# Shaping a minibinder for NADH-quinone oxidoreductase subunit C

The binder covers a mixed surface on NADH-quinone oxidoreductase subunit C from Bartonella henselae: strands bearing both acidic and basic side chains, an adjoining helical patch, and loops with exposed hydrophobic groups. All structures and outcomes here come from computer predictions assessed at the interface, not from measurements.

Target sequence: MSESLEELAAYLKSKLGDKLEETVLAFGELTIVSRLDAITDVLIFVRDDSRCQFINITDISGVDYPCRDKRFDVSYQLLSPRHNLRLRVKVRTDENIPVASACSIYPGAEWYERETYDMYGILFSGHPDLRRILTDYGFEGHPLRKDFPVTGFVECRYDNEAKRVIYEPVVLRQEMRNFDFLSPWEGAQYILPCDEKTKDKR

Starting binder sequence: SRRRRLVERFLSLARYIFDLWRKGEADDDEDILEAVERFAEENGMDIEEVKSSSNSELMEIRLEAREYILRHFGGSWQGMAQAYFLRRIFRYFR

The 94-residue binder initially meets the target mainly through helix 5, with further contacts from helices 1, 2 and 4 and its loops. Every swap is in the binder, and each trial is built on, and compared with, the running best.

## Trial 1

What do Glu8→Tyr and Leu11→Ile do in helix 1?

Result: The modelled interaction is about as strong as before, and the start remains the running best. Neither original residue has a steady partner. Tyr8 lies against target Pro184, Trp185 and Tyr190, while Ile11 grazes Pro184. Helix 5 loses some packing as the binder shifts, which may offset these additions.

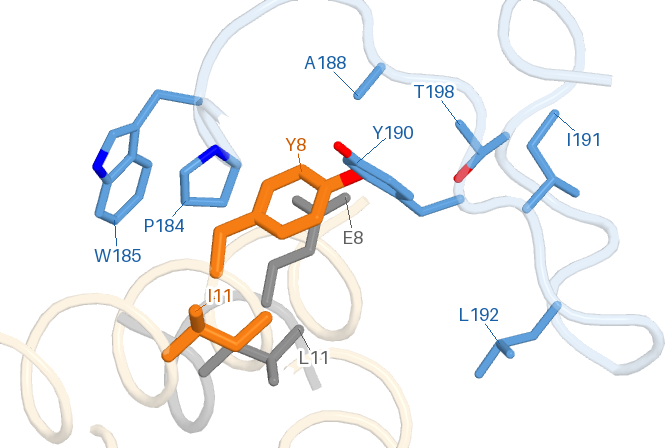
Glu8→Tyr and Leu11→Ile, with old side chains gray, new ones orange, and target residues including Pro184, Trp185 and Tyr190 blue. The close-ups each come from a single predicted structure, whose polar contacts are dashed; only those that persist from model to model count as bonds in the text.

## Trial 2

How does the design respond to Arg15→Asn in helix 1 and Arg94→Gln at the C-terminus?

Result: Predicted stability hardly changes, so neither swap is kept. The binder sits differently, with Asn15 hydrogen-bonding to the backbone of target Tyr158, whereas arginine only brushes target Met176 and Phe181. Position 94 keeps its bond to target Arg86, made through the binder's backbone.

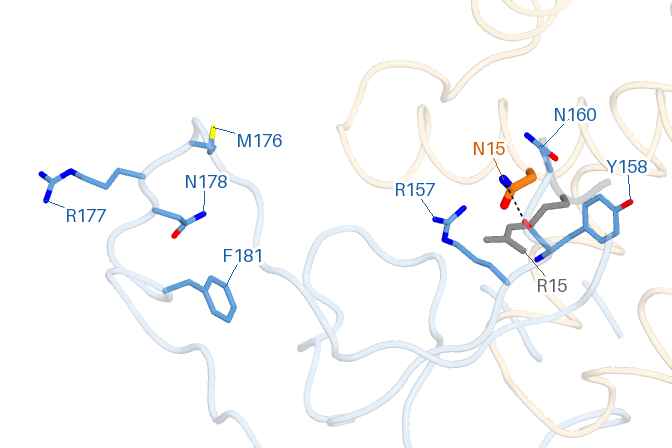
Arg15→Asn near target Tyr158, Met176 and Phe181.

## Trial 3

Does adding a hydroxyl in helix 4, through Phe73→Tyr, matter?

Result: The modelled interaction stays level, and phenylalanine remains. The ring leaves target Pro184 for Asn178, Phe179 and Leu182, hydrogen-bonding to the backbone of the first two. Binder Trp77 meanwhile loses target Phe139, so the changes may cancel.

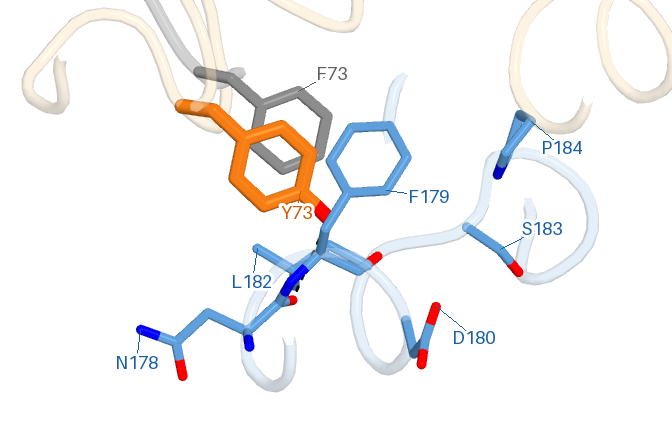
Phe73→Tyr beside target Asn178, Phe179, Leu182 and Pro184.

## Trial 4

What happens when Glu30→Gln removes a charge from helix 2?

Result: The swap has little effect on predicted stability and is dropped. Both side chains rest against target Phe27, suggesting that this contact depends on their similar shape more than on charge.

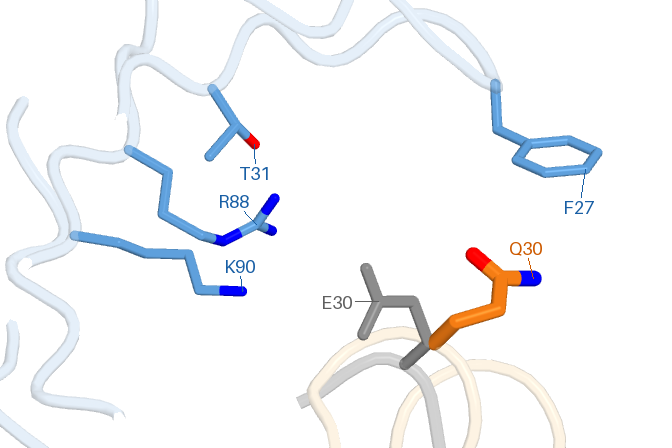
Glu30→Gln with target Phe27, Thr31, Arg88 and Lys90.

## Trial 5

What follows from Trp77→Arg and Met80→Leu in helix 5?

Result: The pair is predicted to stabilize the complex and enters the running best. Trp77 lies against target Phe139, Pro143 and Phe148; arginine keeps the last two and adds hydrogen bonds to the backbone of target Pro143 and Arg145. Leu80 retains methionine's contact with target Leu134 and exchanges Thr135 for Met119 and Pro143. Arginine's hydrogen-bond donors plausibly suit exposed loop carbonyls, and leucine the nonpolar patch, but neither swap can be credited alone.

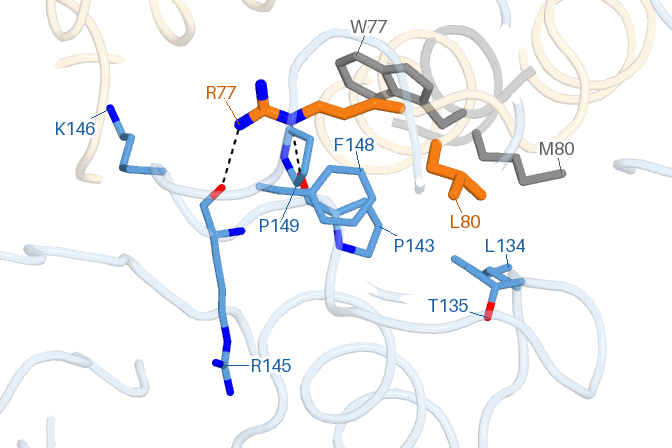
Trp77→Arg and Met80→Leu among target Leu134, Pro143, Arg145 and Phe148.

## Trial 6

How does Arg9→Tyr in helix 1 fare?

Result: Predicted binding is essentially unchanged, leaving the running best as it is. Neither side chain makes lasting contact with the target, which probably explains the indifference.

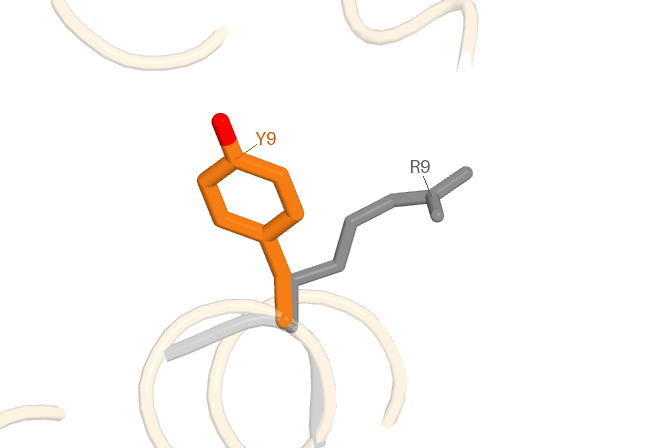
Arg9→Tyr, with the old binder overlaid on the new pose and no target residue near enough to draw.

## Trial 7

What is the effect of Glu8→Arg in helix 1 with Gln78→Glu in helix 5?

Result: The modelled interaction holds steady, and both swaps are left behind. Unlike glutamate, Arg8 reaches target Tyr190 and bonds to its backbone, but it also approaches the positive target Lys197, a possible offsetting cost. Position 78 has no steady partner in either form.

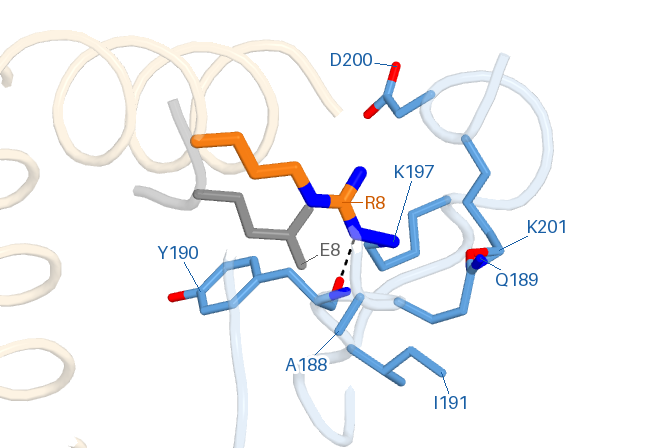
Glu8→Arg near target Tyr190, Ile191 and Lys197.

## Trial 8

What does Arg91→Gln do in helix 5?

Result: The complex is predicted to be about equally stable, so arginine stays. Arg91 forms a salt bridge with target Glu29 and a hydrogen bond to target Gln77, but sits near target Arg86 and Arg88. Glutamine still touches target Gln77 and bonds to target Thr58 and, through its own backbone, Arg86. Losing attraction and repulsion together may leave the balance intact.

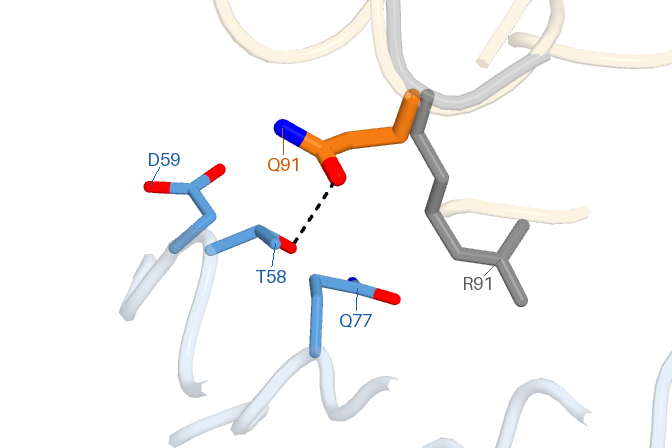
Arg91→Gln beside target Thr58, Asp59 and Gln77, with the old binder overlaid on the new pose.

## Trial 9

How does Tyr84→Gln, in the middle of helix 5, affect the interface?

Result: The modelled interaction gets stronger, and Gln84 is carried forward. Tyrosine presses against target Ser61, Glu115, Met119, Tyr120 and Leu144 and bonds to the Gly62 backbone. Glutamine replaces all this with a hydrogen bond to target Tyr120, while binder helix 2 gains contacts with target Phe27 and Glu29. A slimmer polar side chain may let the binder settle better against this partly polar site.

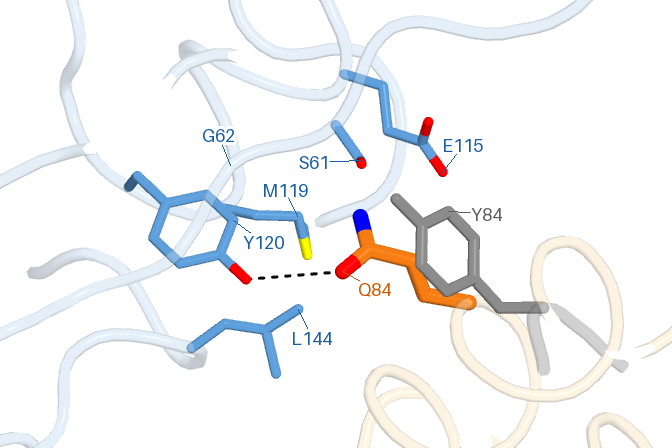
Tyr84→Gln among target Ser61, Glu115, Met119, Tyr120 and Leu144.

## Trial 10

What does Gln84→Val do at the same position?

Result: This swap is predicted to destabilize the complex, so the running best keeps glutamine. Valine touches target Glu115, Met119 and Leu144, but its side chain cannot hydrogen-bond to Tyr120. Binder Trp21 also loses its hold on target Lys146. Nonpolar packing apparently fails to repay these losses.

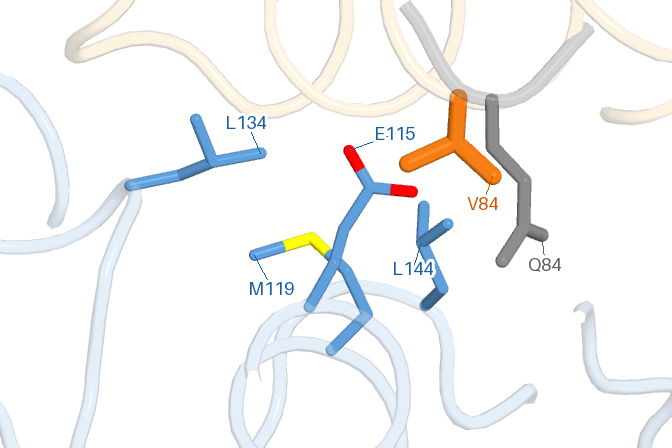
Gln84→Val near target Glu115, Met119 and Leu144, with the old binder overlaid on the new pose.

## Trial 11

What happens when Gly75→Lys, in the loop before helix 5, accompanies Gln84→Val?

Result: The modelled interaction gets slightly stronger, and both swaps join the running best. Valine again gives up the bond to target Tyr120 and rests against Met119 and Leu144. Where glycine has no steady partner, Lys75 forms a salt bridge with target Asp136 and lies against target Leu134, bonding to its backbone. Since valine alone is unfavorable, the gain appears to come from lysine.

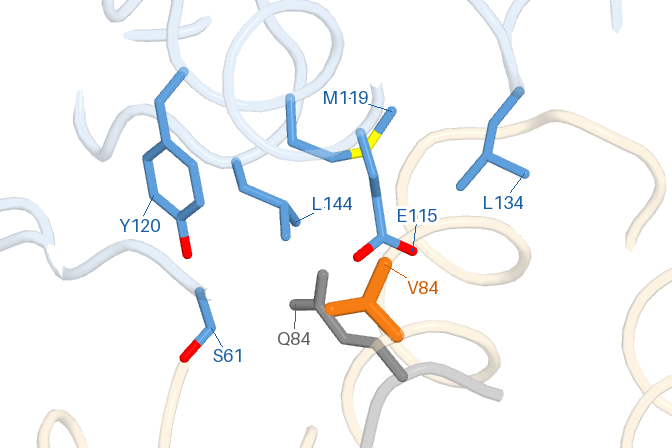
Gln84→Val among target Met119, Tyr120, Leu134 and Leu144.

## Trial 12

How does Leu33→Tyr in helix 2 fare?

Result: Tyrosine is predicted to stabilize the complex and is kept. Leucine touches only target Glu29. Tyr33 also lies against target Phe27 and hydrogen-bonds to target Glu29 and Arg88. A ring tipped with a hydroxyl seems well matched to this mix of aromatic and charged neighbors.

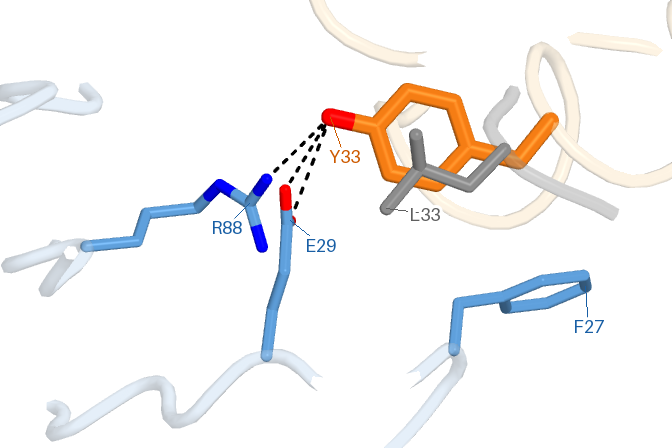
Leu33→Tyr with target Phe27, Glu29 and Arg88.

## Trial 13

What comes of Arg22→Leu in helix 1 and Asp27→Tyr in the following loop?

Result: The modelled interaction gets weaker, and neither swap is kept. Arg22 only skims target Leu182 and Tyr190, whereas leucine settles against target Glu186 and Tyr190. Tyr27 preserves aspartate's contact with target Tyr65 but replaces its salt bridge to target Lys146 with simple packing. Binder Asp19 also nears the like-charged target Glu186. Both electrostatic changes could hurt, though the swaps' separate effects are unknown.

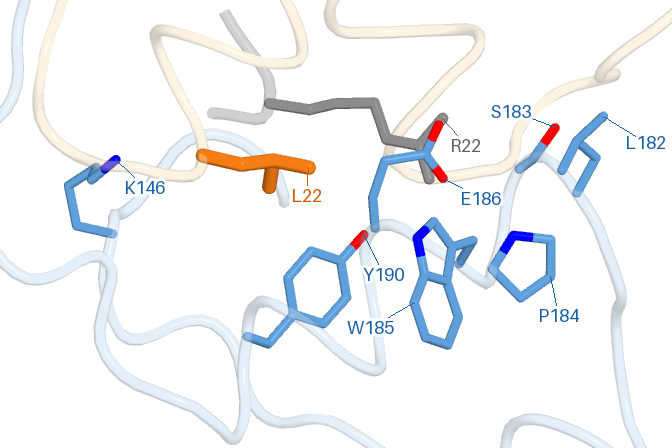
Arg22→Leu near target Leu182, Glu186 and Tyr190.

## Trial 14

What do Ala35→Glu in helix 2 and Arg94→Gln at the C-terminus do together?

Result: Predicted stability is much the same, and the running best stands. Position 35 has no steady target contact with either side chain. Gln94 loses the backbone hydrogen bond to target Arg86 but also removes a positive charge beside it, perhaps an even trade.

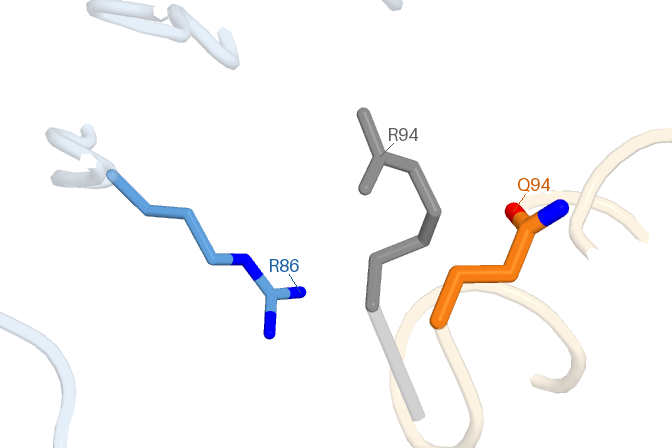
Arg94→Gln beside target Arg86.

## Trial 15

How does the loop before helix 5 respond to Lys75→Trp?

Result: The swap is predicted to destabilize the complex slightly, so lysine stays. Tryptophan lies against target Leu172, Glu175, Met176 and Phe179, giving up the salt bridge to target Asp136 and the bond to the Leu134 backbone. Helix 5 loses some contacts too. As with glycine, the absence of lysine's polar links is a likely cost.

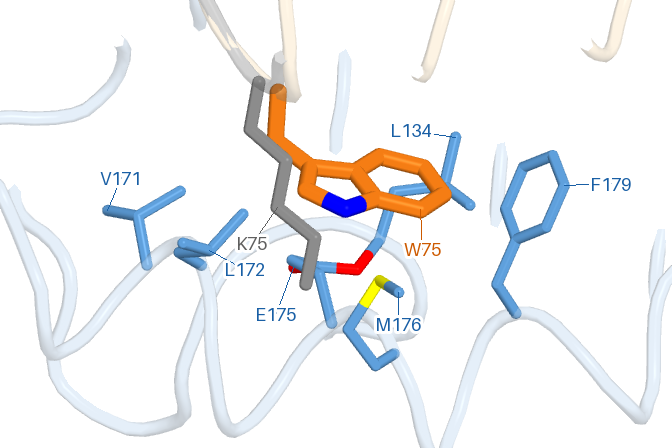
Lys75→Trp near target Leu134, Leu172, Met176 and Phe179, with the old binder overlaid on the new pose.

## What this target wants from a binder

The overall best is the design from trial 12, which differs from the start by Leu33→Tyr, Gly75→Lys, Trp77→Arg, Met80→Leu and Tyr84→Val. Its modelled interaction is far stronger than the start's, and its interface is predicted with confidence.

Final binder sequence: SRRRRLVERFLSLARYIFDLWRKGEADDDEDIYEAVERFAEENGMDIEEVKSSSNSELMEIRLEAREYILRHFGKSRQGLAQAVFLRRIFRYFR

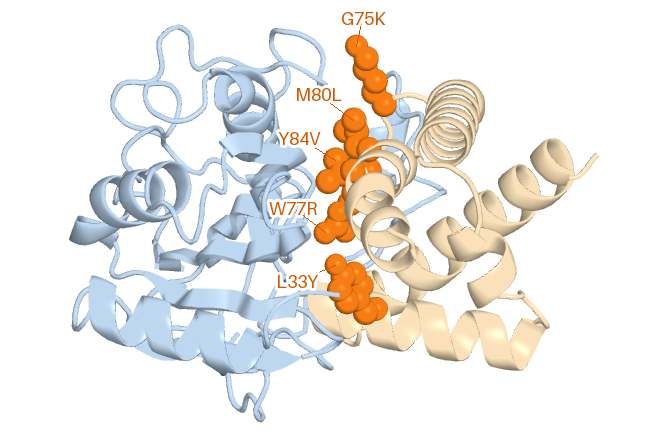
The whole final complex, with the target pale blue, the binder pale orange, and side chains that differ from the start as orange spheres.

The predictions favor an interface carried by helix 5 and its preceding loop. Binder position 75 does best with lysine facing target Asp136. Arg77 and Leu80, favored as a pair, supply hydrogen bonds and nonpolar packing around target Pro143. Binder Arg87, never varied, forms salt bridges with target Asp59 and Glu115. At position 84, glutamine outperforms both tyrosine and valine in direct comparisons; valine arrives alongside Lys75, and Gln84 with Lys75 remains untested.

On helix 2, the predictions favor a side chain at position 33 that both packs and hydrogen-bonds, as tyrosine does. Nearby, binder Asp27 and Asp29 pair with target Lys146 and Arg88, respectively.

They argue against trading the salt bridge at binder position 75, and possibly that at 27, for aromatic bulk. The swaps tried at binder positions 8, 9, 11, 15 and 73 bring no clear predicted gain, even where they add contacts.